User: The target is an RNA polymerase sigma-70 region 2 domain-containing protein from Carnobacteriaceae.

Target sequence: MADDKWIIKTIKNRNEQGLEELISKYGRLLKAIIQKHLYALPGHQDECLNDVFLAVWNNIDQYDPSKASFKNWVAVIAKYRSINTLKKYRNELNTVGWEEHLETQHVHNDKPLSEELWEIQLEELLAPLNGKDRIMFKDIFESKDSTEVIAEKHDLTTGALYSRFSRGKSKIRRHFEKKGESRNE

Starting minibinder: MDPFAFIMYGELTYGGLAALSEEERQEAAQEAHYLLENFPDDPEIRRRSEELLFRLEAYRFRREFEEVKL

Co-folded model of the target and the binder:
Amino acid sequence: MADDKWIIKTIKNRNEQGLEELISKYGRLLKAIIQKHLYALPGHQDECLNDVFLAVWNNIDQYDPSKASFKNWVAVIAKYRSINTLKKYRNELNTVGWEEHLETQHVHNDKPLSEELWEIQLEELLAPLNGKDRIMFKDIFESKDSTEVIAEKHDLTTGALYSRFSRGKSKIRRHFEKKGESRNE
Amino acid sequence: MDPFAFIMYGELTYGGLAALSEEERQEAAQEAHYLLENFPDDPEIRRRSEELLFRLEAYRFRREFEEVKL
């Protein structure tokens, strides 16, 4: 794949080959971001993707590598274009819940009822584990941090994190299999 | 969903995996195994592919118990 510096320089020179390489390298990422935010408007996803490419083309001179990687910069453009497309085509959305959906996308405050019920269920699931392993499991399930960051928070290597997760899973399974056998027998 | 883009640039959290279909989760897992087999010396590919597989393991474990007692 072409280097990001080459793509940026080529687009700055208004050579369409730079846009072709942008699509080749980042088109999959941008589609994934658009699908995540525009799943309710599948007929507008291609238009949104084209808007993203035009936005990159028109605004490339404002890209500042000291503030963001090129990947993150184009990803942010895709996110904001997706949110703007949702707002533009609100009348095509199912009216129930879409105001909440739009606000959740902006504020990242999304806790549906199923997630609240999971939190209650999670305490019961993790009861066989000691306190440190409970916190580790909660992070594995819920944190947006990478597994490397999670491992560091818990003073573990990533290999040790994986091993403790595996052993904790086995302990939980044995507890609930024993409980299930007692109830079924 | 493009499984390569999801692995390399997607959100590898419970929510990100839950937004996929089961077919898409299987495709992502197959792609991660392919990437580990064919690009073992690329540290970012290795890291992201291993994380996908681990996070998918956690996702499936959570789903196994998610519908218990409610």

Reply: Every structure and outcome here reflects a computed view of the interface, with nothing measured in a lab.

User: What does the first trial give, with methionine in place of Tyr9 and tryptophan in place of Phe54?

Reply: It scores below the starting design, which remains the parent sequence. On binder helix 4, Phe54 lies against the target's Ile140, Thr147, Tyr162 and Phe165. Tryptophan keeps these and adds Leu161, while Met9 on helix 1 reaches target Ile83 in a shifted pose. The larger ring may displace the binder, but neither edit is tested alone.

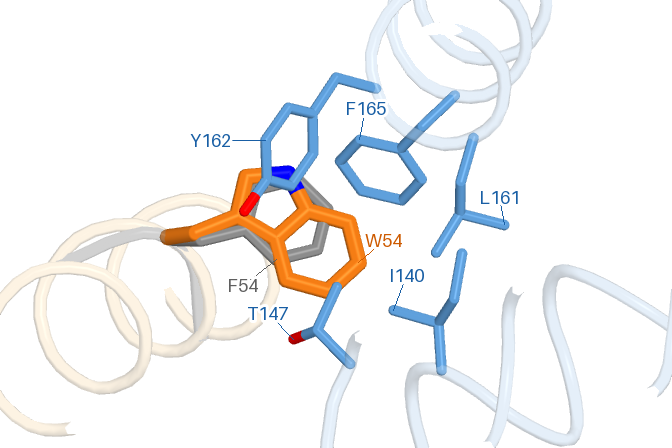
Tryptophan (orange) in place of Phe54 (gray), with target Ile140, Thr147, Leu161, Tyr162 and Phe165 in blue. In every panel, a dashed line is a polar contact in that particular model; the text goes by what most predictions agree on, which may be fewer bonds.

User: What about glutamate in place of Arg62?

Reply: This is a poorer predicted binder than the parent sequence. Both side chains touch the target's Trp118 and Phe141 from helix 4, but only arginine forms a salt bridge with its Glu115. Losing that pairing of opposite charges probably contributes to the drop.

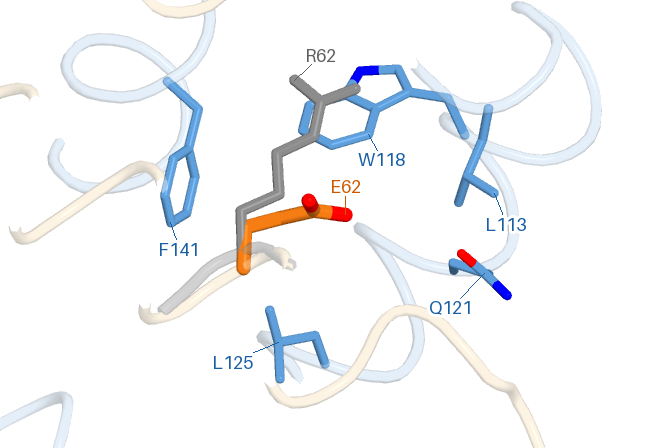
Glutamate in place of Arg62, near target Trp118, Gln121, Leu125 and Phe141.

User: And tyrosine in place of both Pro3 and Ala5?

Reply: The variant scores about level with the parent sequence, which stays. The pose shifts, but these helix 1 positions make no lasting contact with the target before or after, so the new rings appear to have nothing to engage.

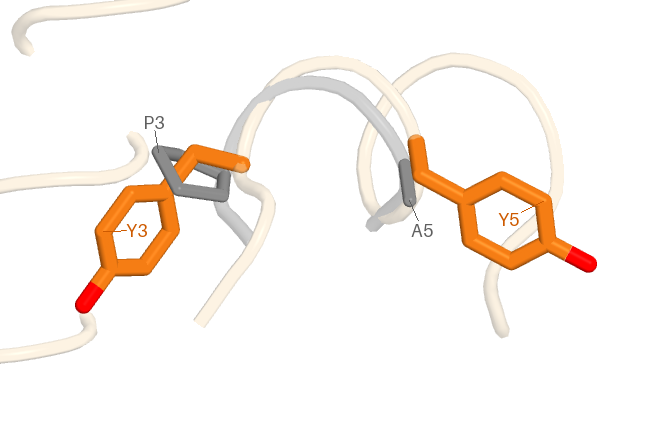
Tyrosines in place of Pro3 and Ala5, with no target residue near enough to show.

User: How does the binder fare with glycine in place of Glu44 and glutamate in place of Phe61?

Reply: It scores far below the parent sequence and cannot be placed reliably on the target. Both positions are on helix 4, where Glu44 has no steady partner and Phe61 rests against the target's Lys169, Ile172 and Arg173. A carboxylate is probably a poor substitute for a ring covering their nonpolar parts, and glycine may also loosen the helix.

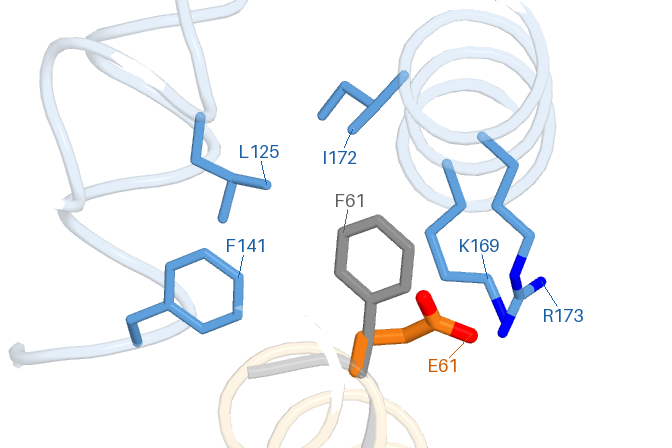
Glutamate in place of Phe61, overlaid on the earlier pose beside target Lys169, Ile172 and Arg173.

User: What happens with asparagine in place of Glu51, methionine in place of Ala58 and leucine in place of Phe61?

Reply: The result is a far poorer predicted binder, with no dependable pose to interpret. In the parent sequence, Glu51 hydrogen-bonds to the backbone of target Thr147, and Ala58 tucks against target Phe141 and Phe165. Methionine might crowd that spot, and leucine might cover less than Phe61 does, but these helix 4 edits cannot be separated.

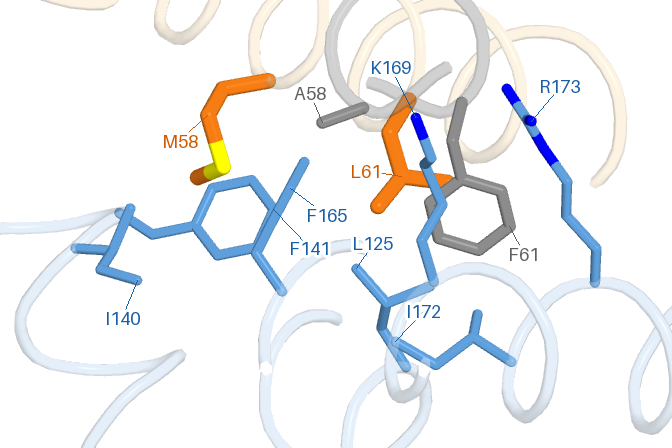
Leucine in place of Phe61 and methionine in place of Ala58, with target Phe141, Phe165, Lys169, Ile172 and Arg173.

User: What does glutamate in place of Phe54 do alone?

Reply: It scores below the parent sequence. The binder adopts a different pose, and of the ring's target partners only Tyr162 remains, with Ile140, Thr147 and Phe165 lost. This largely hydrophobic patch seems ill suited to a charged group.

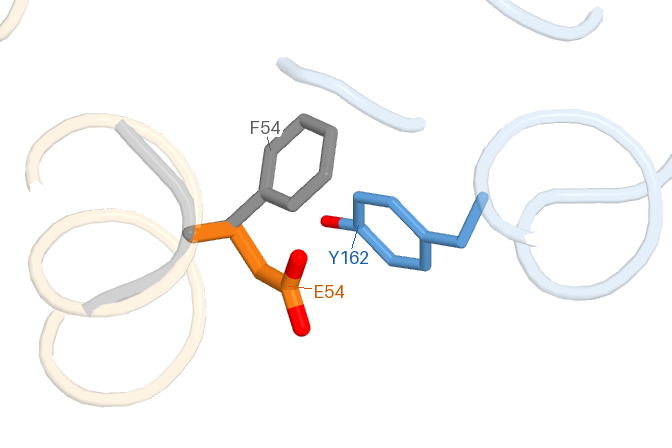
Glutamate in place of Phe54, beside target Tyr162.

User: How about glutamate in place of Met8, isoleucine in place of Glu11 and serine in place of Arg55?

Reply: Together they make a poorer predicted binder. Binder positions 8, on helix 1, and 11, in a loop, have no stable target contact either way. Arg55 on helix 4 leans on target Thr147 and hydrogen-bonds to the backbone at Ile140 and Asp145, all of which serine loses. Its short reach is a plausible cause, though the other edits could affect the fold.

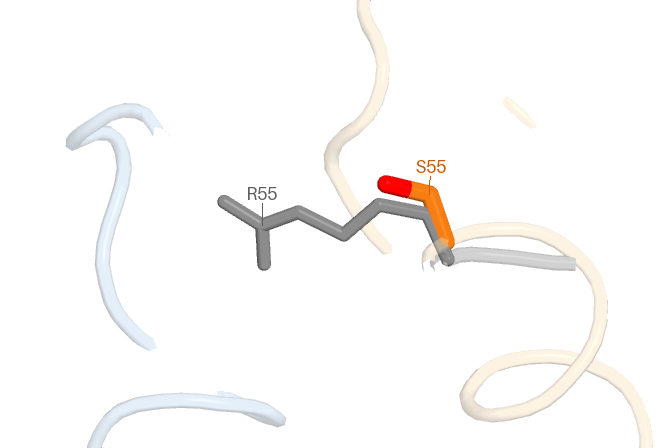
Serine in place of Arg55, with no target residue close enough to draw.

User: And glutamine in place of Glu51?

Reply: The two designs score about the same, so the parent sequence stands. Like glutamate, glutamine touches the target's Ser146 and Thr147 and hydrogen-bonds to the latter's backbone. That interaction apparently needs no negative charge.

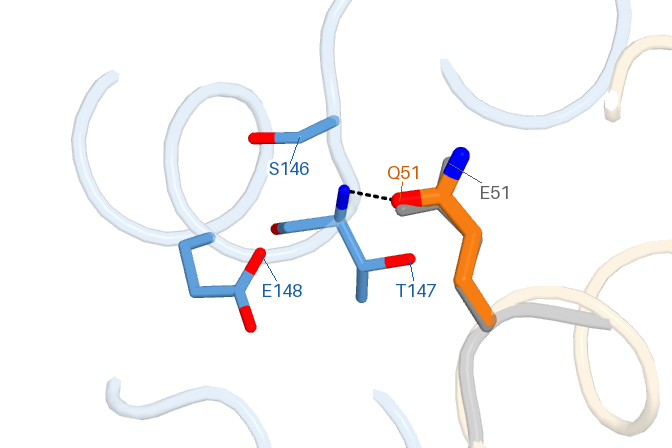
Glutamine in place of Glu51, with target Ser146, Thr147 and Glu148.

User: What comes of methionine in place of Glu66?

Reply: It scores above the parent sequence and is carried forward. Near the end of helix 4, glutamate touches target Trp118. Methionine meets both Trp118 and Gln121, and its backbone hydrogen-bonds to target Asn72. The pose also shifts, bringing binder Thr13 against target Glu142 and binder Tyr14 against target Phe141. A flexible nonpolar chain may suit the tryptophan ring, though the gain could also come from the shift.

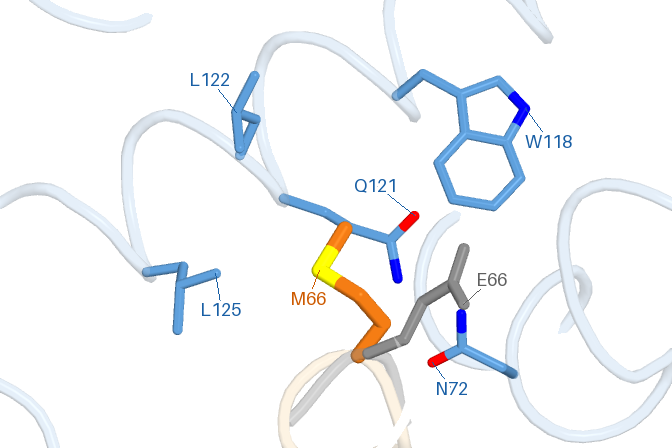
Methionine in place of Glu66, with target Asn72, Trp118 and Gln121.

User: What about aspartate in place of Glu67 and glycine in place of Val68?

Reply: This is a better predicted binder, and it becomes the parent sequence. At the end of helix 4, aspartate loses Glu67's hydrogen bond to target Ser69, while loop position 68 has no steady partner in either form. As the pose shifts, the recent gains at binder Thr13 and Tyr14 disappear, and binder Arg55, Phe61 and Phe65 pick up target Thr147, Phe141 and Gln121, respectively. The edited residues' own contacts don't explain the improvement; perhaps a more flexible tail lets the helix settle differently.

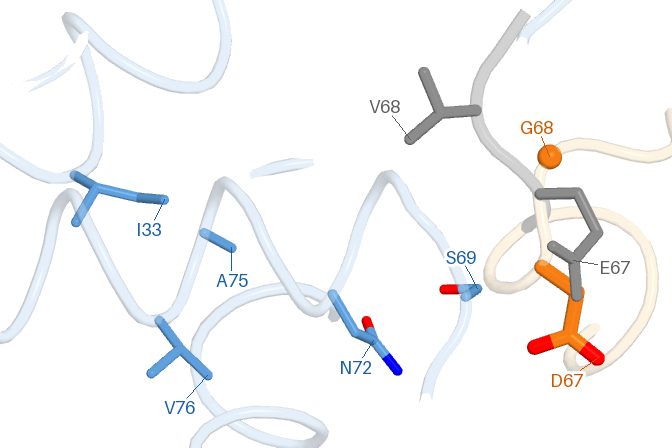
Aspartate in place of Glu67 and glycine in place of Val68, with target Ile33, Ser69, Asn72, Ala75 and Val76.

User: How does a trial go with lysine in place of Phe65 and glycine in place of both Met66 and Leu70?

Reply: It scores far below the parent sequence. Binder Phe65 nestles among the target's Trp118, Gln121, Leu125 and Phe176. Of those, lysine keeps only Leu125, and it brings a positive charge close to target Arg173. Gly66 gives up target Leu117 and Trp118 and only grazes Gln121, while Gly70 in the tail loses target Arg173 and Phe176. Lost hydrophobic cover and charge repulsion probably both matter, in unknown shares.

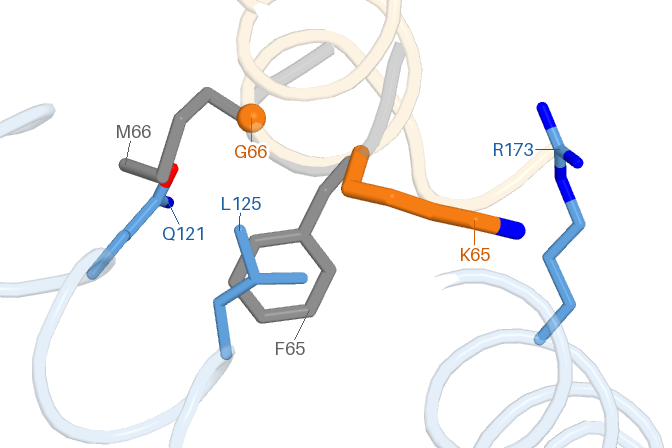
Lysine in place of Phe65 and glycine in place of Met66, with target Gln121, Leu125 and Arg173.

User: And tyrosine in place of both Arg62 and Met66?

Reply: That pair gives a poorer predicted binder. Tyr62 keeps target Trp118 and Phe141, adds Leu125 and hydrogen-bonds to Gln121, but the salt bridge to Glu115 is gone. Tyr66 trades target Leu117 and Trp118 for Gln121. As with glutamate at position 62, the missing salt bridge may count, and the added contacts evidently don't offset the losses.

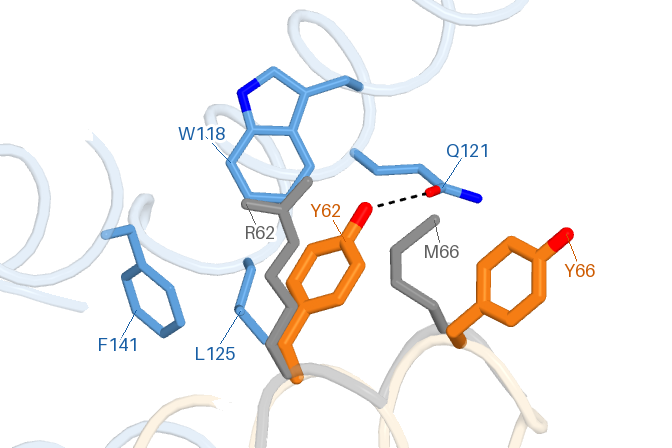
Tyrosines in place of Arg62 and Met66, with target Trp118, Gln121, Leu125 and Phe141.

User: What of isoleucine in place of Thr13, threonine in place of Glu51 and tyrosine in place of Phe54?

Reply: This variant scores far below the parent sequence. The local contacts hardly explain it: loop residue 13 still touches target Lys144, Thr51 keeps the hydrogen bond to target Thr147, and Tyr54 retains the ring's partners and adds Leu161. In the shifted pose, however, binder Arg55, Glu57 and Ala58 lose their packing against target Thr147, Lys169 and Phe165, respectively. Tyrosine's hydroxyl might nudge the helix aside, but no edit is isolated.

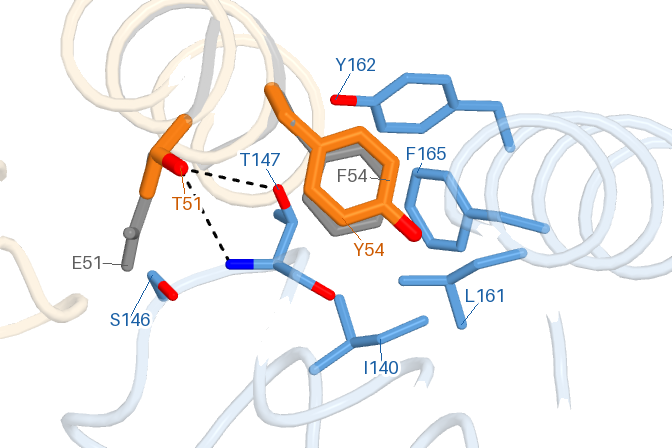
Tyrosine in place of Phe54 and threonine in place of Glu51, with target Ile140, Ser146, Thr147, Leu161, Tyr162 and Phe165.

User: How about tyrosine in place of both Thr13 and Arg47, with valine in place of Met66?

Reply: It is a poorer predicted binder. Tyr13 stays against target Lys144, but Tyr47 on helix 4 only brushes target Glu148, where arginine rests in the parent sequence. Val66 keeps target Trp118 and loses Leu117. Valine is shorter than methionine and less favorable in a helix, which could be part of the cost.

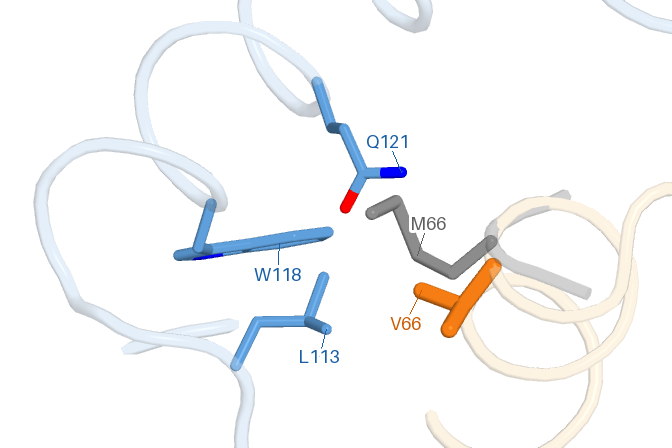
Valine in place of Met66, with target Leu113, Trp118 and Gln121.

User: What happens with arginine in place of Glu44, valine in place of Ala58 and glutamate in place of Met66?

Reply: The design scores roughly even with the parent sequence and is not carried forward. Arg44 finds no steady partner, and Val58 adds target Ile140 to Phe141 and Phe165. Glu66 keeps target Trp118, loses Leu117 and makes a backbone hydrogen bond to Lys71. Since methionine scores above glutamate in the earlier single edit, either the other edits compensate or its advantage depends on the surrounding sequence.

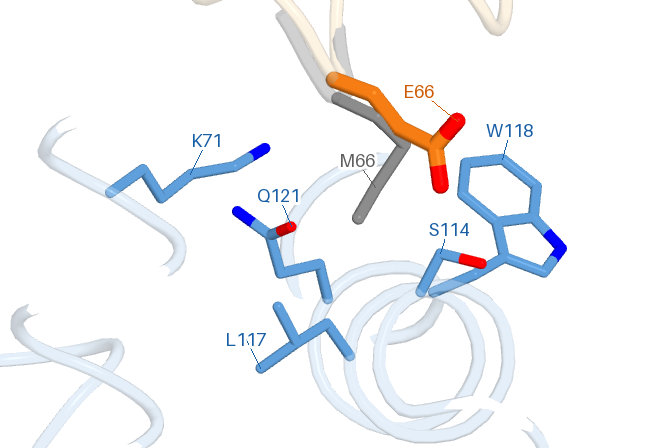
Glutamate in place of Met66, with target Lys71, Leu117, Trp118 and Gln121.

User: And serine in place of Arg47, threonine in place of Glu51 and lysine in place of Arg55?

Reply: This scores above the parent sequence, and all three edits are kept. Ser47 hydrogen-bonds to target Glu148, which arginine only rests against. Thr51 preserves the bond to the backbone of target Thr147, so threonine here is unlikely to explain the earlier large drop alone. Lys55 still bonds to the target backbone at Ser143 and Asp145, while losing Ile140 and Thr147. Binder Phe54 gains target Leu161, although binder Glu50 now sits near the like-charged target Glu148. Smaller polar side chains may fit this stretch more closely, but the credit belongs to the set.

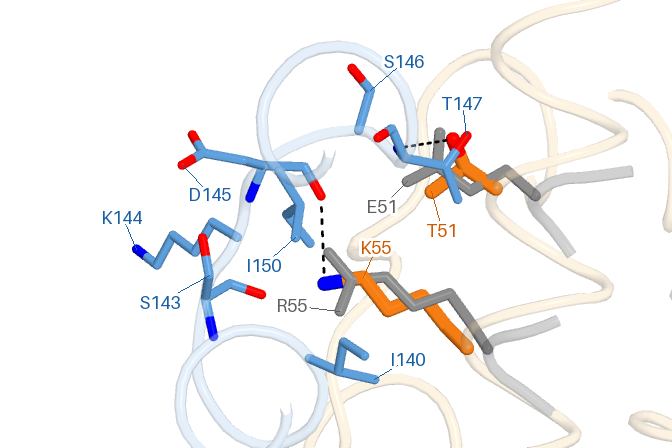
Lysine in place of Arg55 and threonine in place of Glu51, with target Ile140, Ser143, Asp145, Ser146 and Thr147.

User: Which design is best overall, and what does this target want?

Reply: The best is that last variant: MDPFAFIMYGELTYGGLAALSEEERQEAAQEAHYLLENFPDDPEIRSRSETLLFKLEAYRFRREFMDGKL

It carries Ser47, Thr51, Lys55, Met66, Asp67 and Gly68, scores far above the start and has a confidently predicted interface.

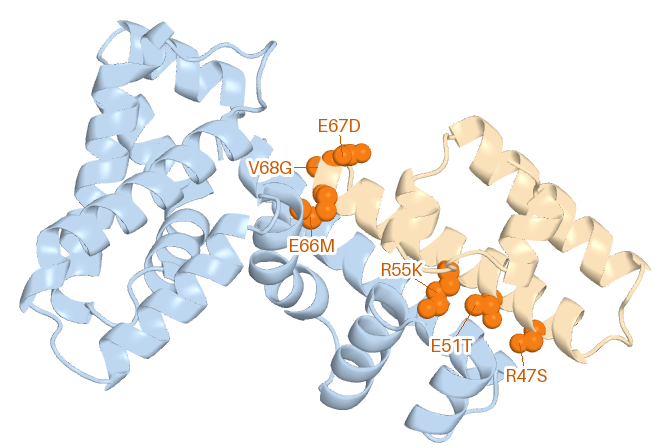
The final complex, with the target pale blue, the binder pale orange and side chains that differ from the start as orange spheres.

The predictions favor an interface carried by binder helix 4, with phenylalanine at 54 against target Ile140, Tyr162 and Phe165, at 61 against Lys169, Ile172 and Arg173, and at 65 against Trp118, Leu125 and Phe176. They favor a small nonpolar residue at binder position 58 and, less firmly, methionine at 66, followed by aspartate and glycine.

Around this core, they favor binder Arg62 paired with target Glu115, and hydrogen-bonding side chains at 47, 51 and 55, the last long enough to reach the target's loop backbone. Binder Glu57 and Glu64 pair with target Lys169 and Arg173, though neither is varied. The predictions argue against charge at 54 and loss of arginine at 62 and, from combined edits only, against larger rings at 54, charge at 61 or 65, and stripping the side chains from 66 and 70.